The target is a DivIVA domain-containing protein from Streptosporangiaceae, possibly just one domain of it: MGRKLFDVVFRGYDRRQVDAIWARVDANAITRDEVREVDFDVVVRGYDRHQVHAALADVVKTFEERSEG

The starting binder is a 125-residue nanobody: QVQLQESGGGLVQPGGSLRLSCAASGFTSSITAMGWFRQAPGKEREFVAASDVKRGTTNYADSVKGRFTISTDNAKNTVYLQMNSLNSGDTAVYYCAADLDTGVSENDGGGVNYWGQGTQVTVSS

In silico complex, binder last:
């Protein structure tokens, strides 16, 4: 099952770096503050920057919802 | 309005050469990279070559290494693709791409890709 499928575009975030962060998200091995502080290289044939940025925001929201529940 | 205008496509015999050009206009910010993709009928669009000015790197698809050369003329905001030793597998519509700085940090999702309309390259005997 695909986890976090992002479009590969002309120039975007380094795919290996993004995948490493999502592996930590899936393993509950990352904090909200760490998610907000991620810094990806921008490279040719990377993941769409807007898609990744929006997905990070959703991860932050998930942390907030869990802490309230 | 950002526009990318490709030119230089056409009909060529196997073993021949073509030089594609793509001129960028209508932008108010820096171009960080320019490059080329292609799409043959019934196939997905594929990467060909790119010049990433911000990182100082050049990349080629394995299928074109040694035959194609990407270059730029910064004074004209133009990227070129010199295509040598063409074969039928190079027949496709070739698209220019550019990435522009938006003034927003890349960590905040900054940057935007633009695409040209494409120019046809046909390799046939």
């Amino acid at each position: 099952m695909g986890r976090k499928l992002f479009d590969v575009v002309f120039r975007g975030y380094d795919r290996r770096q993004v995948d490493a962060i999502w592996a930590r998200v899936d393993a509950n091995a990352i904090t909200r503050d760490e998610v907000r502080e991620v810094d990806f290289d921008v490279v040719v044939r990377g993941y769409d920057r807007h898609q990744v940025h929006a997905a990070l925001a959703d991860v932050v929201k998930t942390f907030e919802e869990r802490s309230e529940g | 309005q950002v526009q990318l205008q490709e030119s230089g496509g056409g009909l060529v015999q196997p073993g021949g050469s073509l030089r594609l050009s793509c001129a960028a206009s209508g932008f108010t910010s820096s171009i960080t990279a320019m490059g080329w993709f292609r799409q043959a009928p019934g196939k997905e669009r594929e990467f060909v070559a790119a010049s990433d000015v911000k990182r100082g790197t050049t990349n080629y698809a394995d299928s074109v290494k040694g035959r194609f050369t990407i270059s730029t003329d910064n004074a004209k905001n133009t990227v070129y693709l010199q295509m040598n030793s063409l074969n039928s597998g190079d027949t496709a519509v070739y698209y220019c791409a550019a990435d522009l700085d938006t003034g927003v940090s890349e960590n905040d999702g900054g940057g935007v890709n633009y695409w040209g309309q494409g120019t046809q390259v046909t390799v046939s005997s």

The site spans the target's loop residues Val9, Phe10, Arg45 and Asp48, strand residues Arg11 and Val42 to Val44, and helical Arg49 and His50. It mixes greasy side chains with charged ones, mostly arginines. Residues are numbered sequentially along each chain, not by an antibody scheme. All structures and outcomes here are computed, so experiments might tell a different story.

## Round 1: positions 107 and 109

What happens with tryptophan in place of Asn107 and aspartate in place of Gly109, both in the binder's CDR3 loop? The pair is predicted to weaken binding. Asn107 hydrogen-bonds to the target's Asp39 and, through backbone, His53, while Gly109 makes a backbone hydrogen bond with target Tyr13. The variant cannot be placed reliably, so its contacts are unknown.

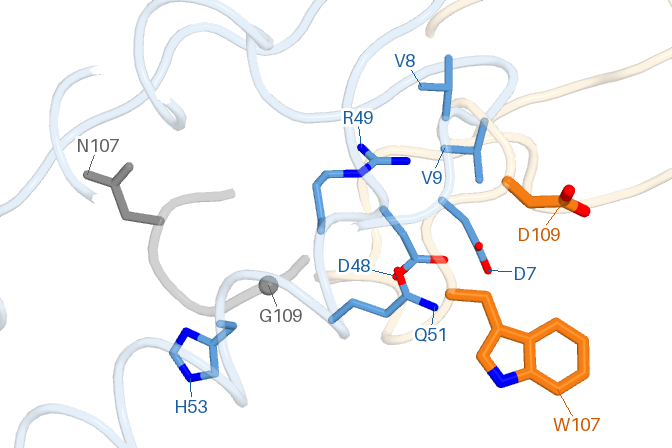
Trp107 and Asp109 overlaid on the earlier pose near target Asp48, Arg49 and His53, with old side chains gray, new ones orange and target residues blue. These views use one predicted model apiece and draw its polar contacts as dashes; the text follows the consensus of the predictions, so the two can differ.

## Round 2: positions 55 and 110

How about tyrosine in place of Arg55 in CDR2 and arginine in place of Gly110 in CDR3? This is a predicted loss. Arg55 rests against target Val43, and Gly110 has a backbone hydrogen bond with target Arg49. No dependable pose emerges, though an arginine beside Arg49 could be repelled.

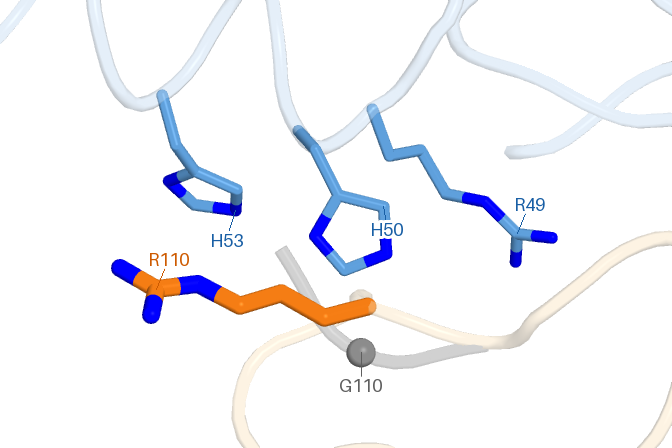
Arginine in place of Gly110, with target Arg49, His50 and His53.

## Round 3: positions 107 and 111

Does CDR3 take histidine in place of Asn107 and arginine in place of Gly111? Affinity is expected to fall. The changes remove Asn107's amide and put positive charge where Gly111 grazes target Arg49. Either could matter, but the pose is too uncertain to say.

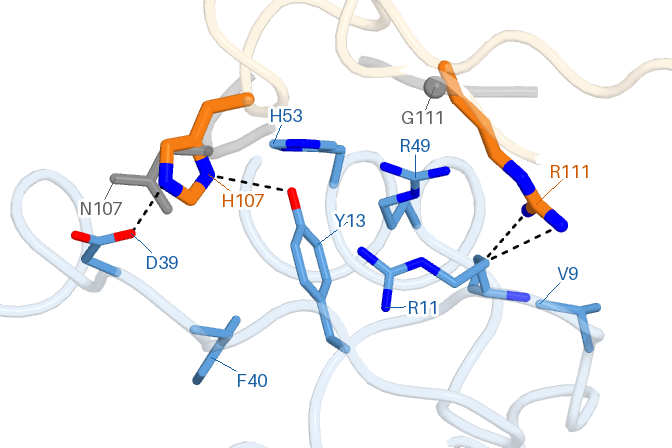
His107 and Arg111, with target residues including Asp39, Arg49 and His53.

## Round 4: positions 59 and 107

What of threonine in place of Asn59 in CDR2, with tryptophan in place of Asn107? These are predicted to diminish binding, and leave no trustworthy pose. Asn59 only brushes target Val44, so giving up Asn107's hydrogen bond to target Asp39 is a plausible, unproven cause.

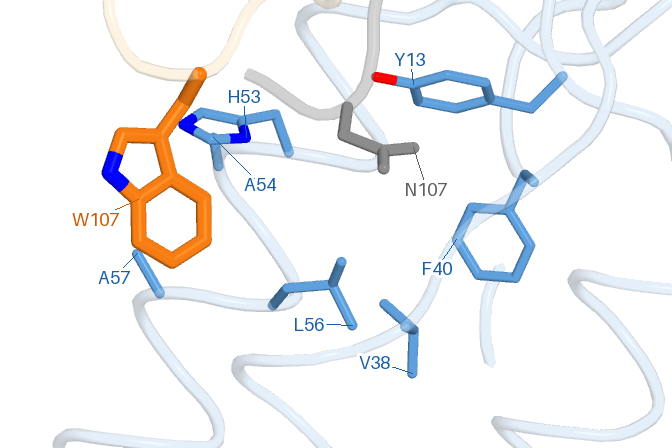
Trp107 overlaid on the earlier pose near target Tyr13, Phe40 and His53.

## Round 5: positions 99 and 107

How does CDR3 fare with lysine in place of Asp99 and phenylalanine in place of Asn107? The combination is predicted to be damaging. Asp99 lies against target Phe10 and forms salt bridges with Arg11 and Arg49. The new pose is unresolved, but lysine would turn that attraction into repulsion.

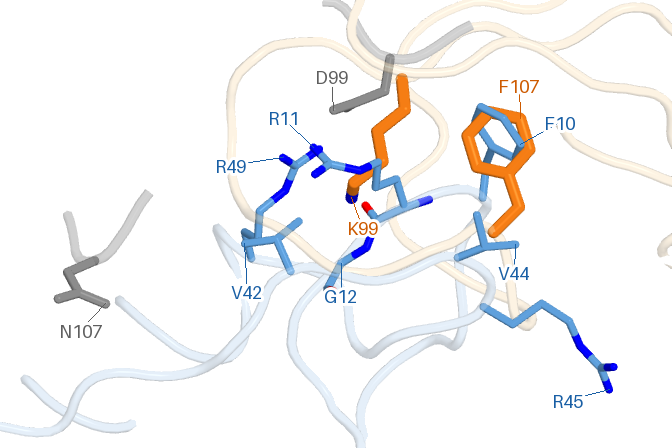
Lys99 and Phe107 overlaid on the earlier pose near target Phe10, Arg11 and Arg49.

## Round 6: positions 33 and 109

Is there room for tyrosine in place of Ala33 in CDR1 and phenylalanine in place of Gly109? The prediction is weaker binding. Ala33 already touches target Phe10, and Gly109 is close enough to target Tyr13 for a backbone bond. Rings may crowd these spots, though no reliable pose confirms it.

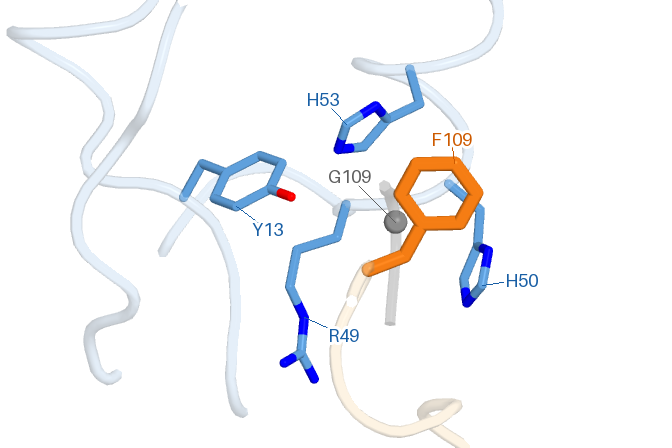
Phenylalanine in place of Gly109, with target Tyr13, Arg49, His50 and His53.

## Round 7: positions 54 and 112

What about tryptophan in place of Lys54 in CDR2 and histidine in place of Val112 in CDR3? They are expected to reduce affinity. The original residues merely skim target Arg11 and Arg49, respectively, and the variant has no settled pose, so contacts don't explain this one.

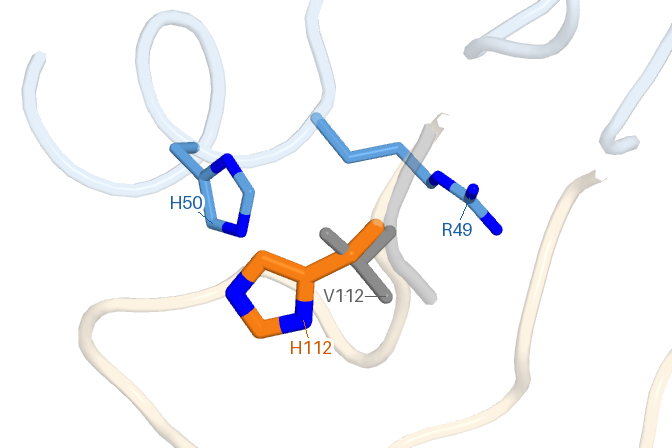
Histidine in place of Val112, with target Arg49 and His50.

## Round 8: positions 98 and 111

What follows from valine in place of Ala98 and glutamate in place of Gly111, both in CDR3? A loss is predicted. Ala98 sits at the fringe of target Phe10, and Gly111 at the fringe of Arg49. Glutamate might seem a natural partner for that arginine, but there is no credible pose to show a pairing.

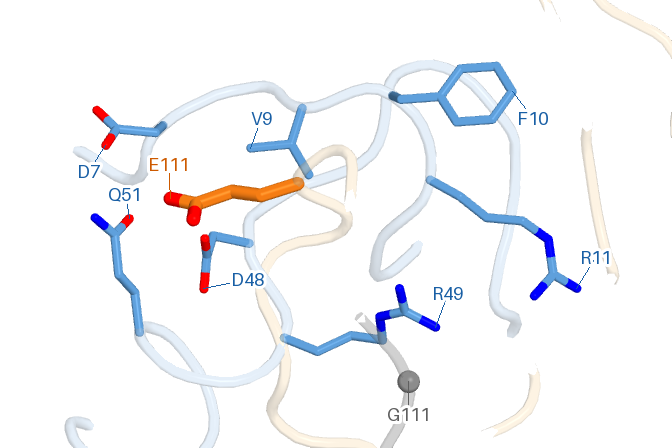
Glu111 overlaid on the earlier pose near target Arg11, Asp48 and Arg49.

## Round 9: positions 33 and 99

Can the binder use valine in place of Ala33 and proline in place of Asp99? Together they are predicted to weaken binding, with an uncertain pose. Both original residues touch target Phe10, and proline would forfeit Asp99's salt bridges while constraining the backbone. The starting design remains the running best.

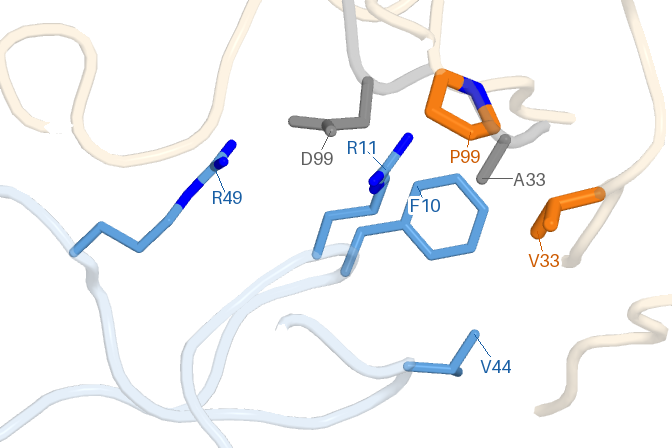
Val33 and Pro99, with target Phe10, Arg11, Val44 and Arg49.

## Round 10: positions 32 and 97

What happens with tryptophan in place of Thr32 in CDR1 and leucine in place of Ala97 in CDR3? The pair is predicted to strengthen binding and becomes the running best. Thr32 offered a hydrogen bond to target Arg11, whereas Trp32 spreads across Phe10, Arg11 and Val42 to Val44. Leu97 keeps alanine's contact with Phe10, using a larger side chain. Covering this greasy patch probably drives the gain.

The pose also shifts. The binder's Asp101 gains a salt bridge with target Arg11, Asn59 meets Arg45, and Gly109 makes a backbone bond with Arg49. The binder's Phe47 and Ala50 lose their hold on Val44, and Asp52 leaves Arg11.

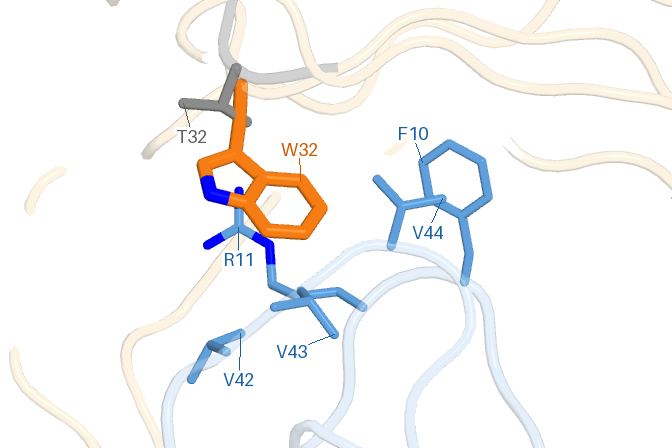
Tryptophan in place of Thr32, with the old binder overlaid on the new pose beside target Phe10, Arg11 and Val42 to Val44.

## Round 11: positions 32 and 99

How about lysine in place of Trp32 and isoleucine in place of Asp99? This is a large predicted loss. No reliable pose results, but the changes remove the broad ring and a salt bridge to target Arg11, while adding positive charge near that arginine.

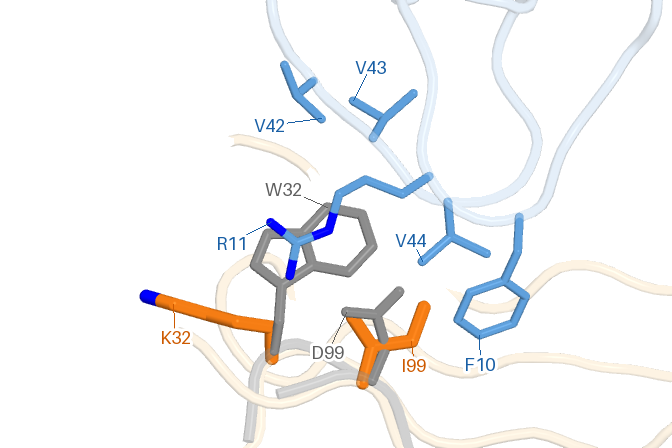
Lys32 and Ile99 overlaid on the earlier pose near target Phe10, Arg11 and Val42 to Val44.

## Round 12: positions 32 and 101

And glutamine in place of both Trp32 and CDR3's Asp101? Affinity is expected to drop sharply, and the pose is undetermined. Glutamine can neither match tryptophan's nonpolar surface nor supply Asp101's charge to target Arg11, and both deficits may count.

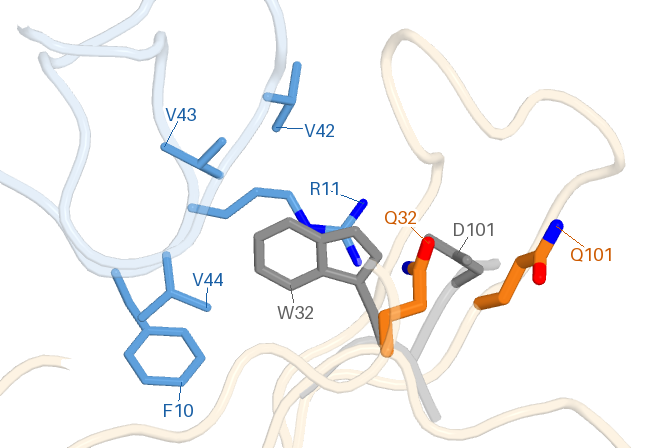
Gln32 and Gln101 overlaid on the earlier pose near target Phe10, Arg11 and Val42 to Val44.

## Round 13: positions 52 and 59

What does CDR2 do with methionine in place of Asp52 and tyrosine in place of Asn59? These are predicted to boost binding, and both are carried forward. Asn59 touched target Val44 and Arg45, while Tyr59 lies along Val43 and Val44. Met52 only grazes Val42 and Val44, much as Asp52 grazed Val44. The binder's Phe47 and Ala50 regain Val44, and Asp99 settles against Arg11. Less polar surroundings likely suit the target's valines.

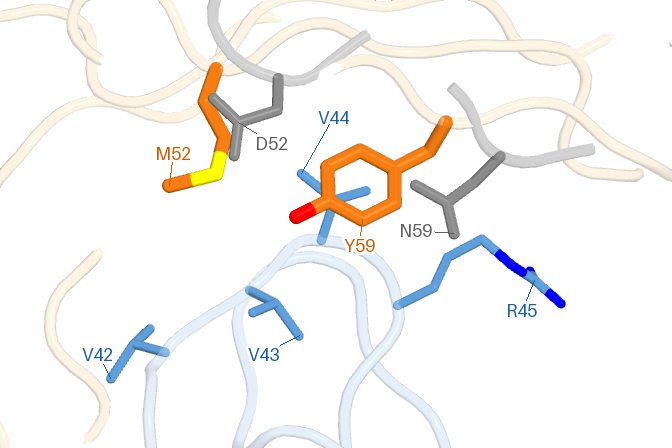
Met52 and Tyr59, with target Val42 to Arg45.

## Round 14: positions 99 and 110

What comes of asparagine in place of both Asp99 and Gly110? The result is a predicted gain and a new running best. Asn99 stays against target Phe10 and Arg11, trading the salt bridge for a hydrogen bond. Gly110 had a backbone bond with Arg11, whereas Asn110 nestles against target Val9 and Asp48 and hydrogen-bonds to Asp48 and the Arg49 backbone. The binder's Met52 also reaches Val43. Asn110's new bonds look like the benefit, but the changes are not tested separately.

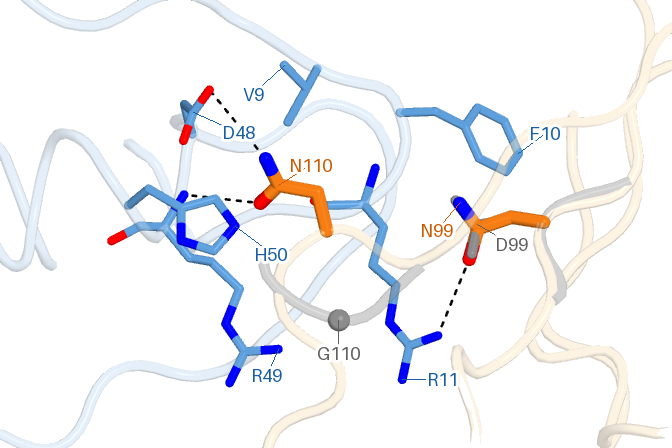
Asn99 and Asn110, with the old binder overlaid on the new pose near target Val9, Arg11, Asp48 and Arg49.

## Round 15: positions 59 and 110

What about leucine in place of Tyr59 and tryptophan in place of Asn110? They are predicted to be very damaging. Leu59 touches target Val44 and Arg45 but misses Val43. Trp110 leans on Arg49, without asparagine's hydrogen bonds. The binder's Trp32 also loses Phe10, and Gly109's backbone bond moves from Arg49 to Arg11. Nonpolar bulk seems a poor substitute for a specific fit.

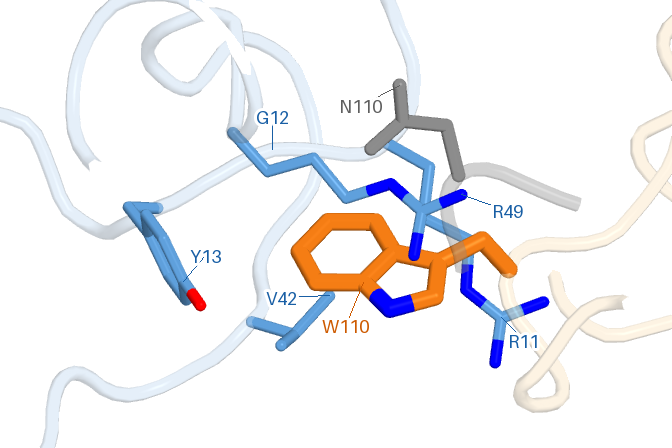
Tryptophan in place of Asn110, with the old binder overlaid on the new pose near target Arg11, Tyr13 and Arg49.

## Round 16: positions 32 and 113

How does the binder fare with threonine in place of Trp32 and aspartate in place of Asn113 in CDR3? Binding is predicted to weaken greatly. Thr32 touches and hydrogen-bonds to target Arg11 but leaves Phe10 and the valines, and the binder's Asp101 loses its salt bridge. Position 113 only skims Phe10 either way, which points toward the missing tryptophan.

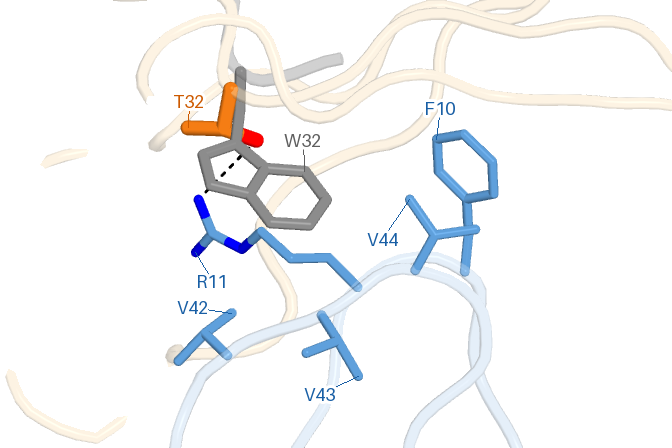
Threonine in place of Trp32, with target Phe10, Arg11 and Val42 to Val44.

## Round 17: positions 32 and 59

What if threonine in place of Trp32 comes with asparagine in place of Tyr59? Restoring these starting residues is expected to reduce affinity steeply. Thr32 again reaches only target Arg11, Asn59 trades Val43 and Val44 for Arg45, and the binder's Phe47 slips off Val44. The valine strand loses much of its cover, the likely cause.

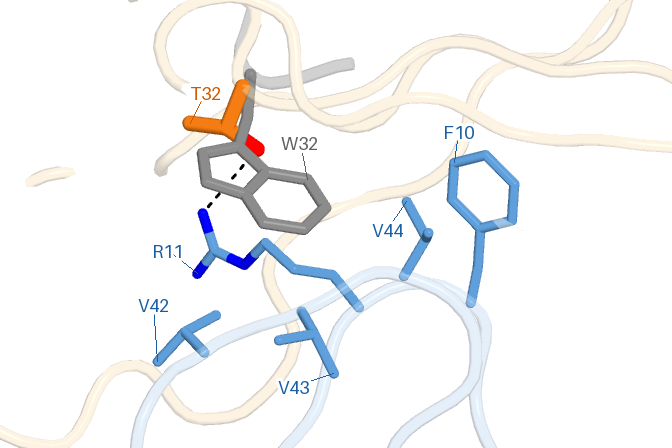
Thr32 replacing tryptophan, beside target Phe10, Arg11 and Val42 to Val44.

## Round 18: positions 101 and 113

What happens with glutamate in place of Asp101 and arginine in place of Asn113? A large loss is predicted, with no dependable pose. Glutamate keeps the charge that pairs with target Arg11 but is longer, and arginine adds bulk and positive charge at the edge of Phe10. The contacts cannot say which matters.

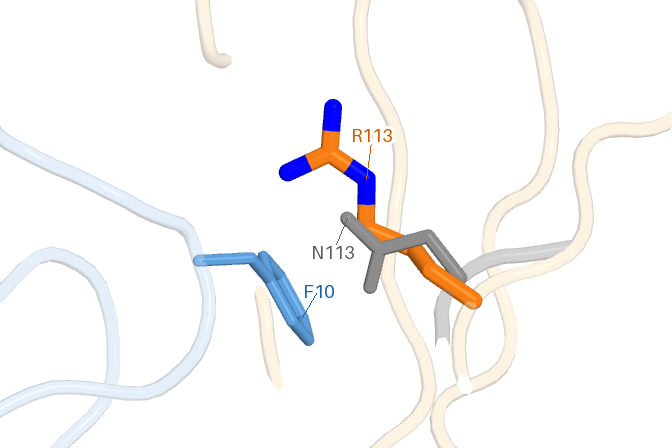
Arg113 overlaid on the earlier pose near target Phe10.

## Round 19: positions 99 and 107

What about aspartate in place of both Asn99 and Asn107? This is predicted to diminish binding considerably. Asp99 recovers its salt bridge with target Arg11, but Asp107 lacks Asn107's backbone bond with Arg49 and only brushes Arg49 and His53. The binder's Asn110 also loses its snug fit against Asp48 and its bond to the Arg49 backbone. The added charge may unsettle the loop more than a salt bridge can repay.

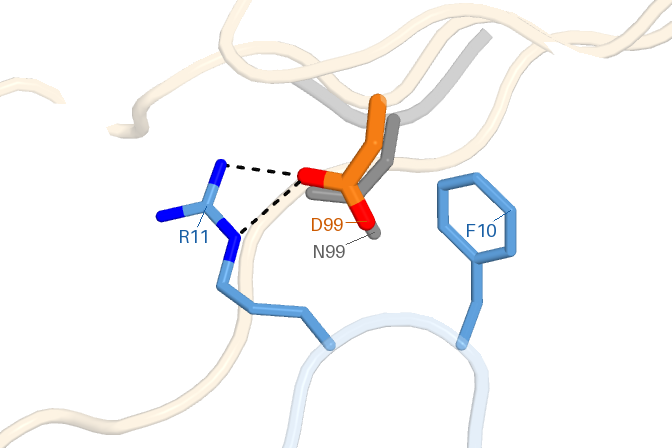
Aspartate in place of Asn99, with target Phe10 and Arg11.

## What this target wants

The best design overall comes from round 14: QVQLQESGGGLVQPGGSLRLSCAASGFTSSIWAMGWFRQAPGKEREFVAASMVKRGTTYYADSVKGRFTISTDNAKNTVYLQMNSLNSGDTAVYYCLANLDTGVSENDGNGVNYWGQGTQVTVSS

It carries Trp32, Met52, Tyr59, Leu97, Asn99 and Asn110. It is predicted to bind far better than the start, with moderate confidence in the modelled interface.

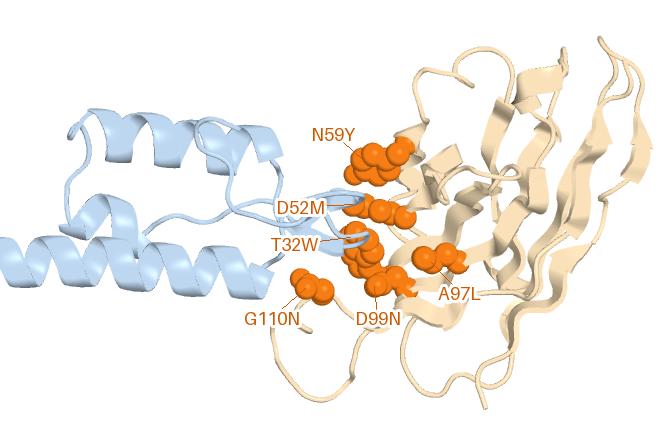
The final complex, with the target pale blue, the binder pale orange and the changed side chains as orange spheres.

The predictions favor nonpolar cover for the target's Phe10 and Val42 to Val44. That means a broad aromatic ring at binder position 32, tyrosine at 59 and flexible or branched hydrophobic residues at 52 and 97. The binder's Ala33 and Ala50, with framework Phe37 and Phe47, complete the cover.

Around it, they favor compact polar residues in CDR3. Asn99 and Asp101 engage target Arg11, Asn110 bonds to Asp48 and the Arg49 backbone, and Asn107 and Gly109 make backbone bonds with Arg49.

They disfavor smaller polar residues at 32, rings at 107, 109 and 110, and new positive charge near the target's arginines. Extra acids are no sure remedy either. Because every change comes paired with another, these preferences are inferences, best supported for Trp32.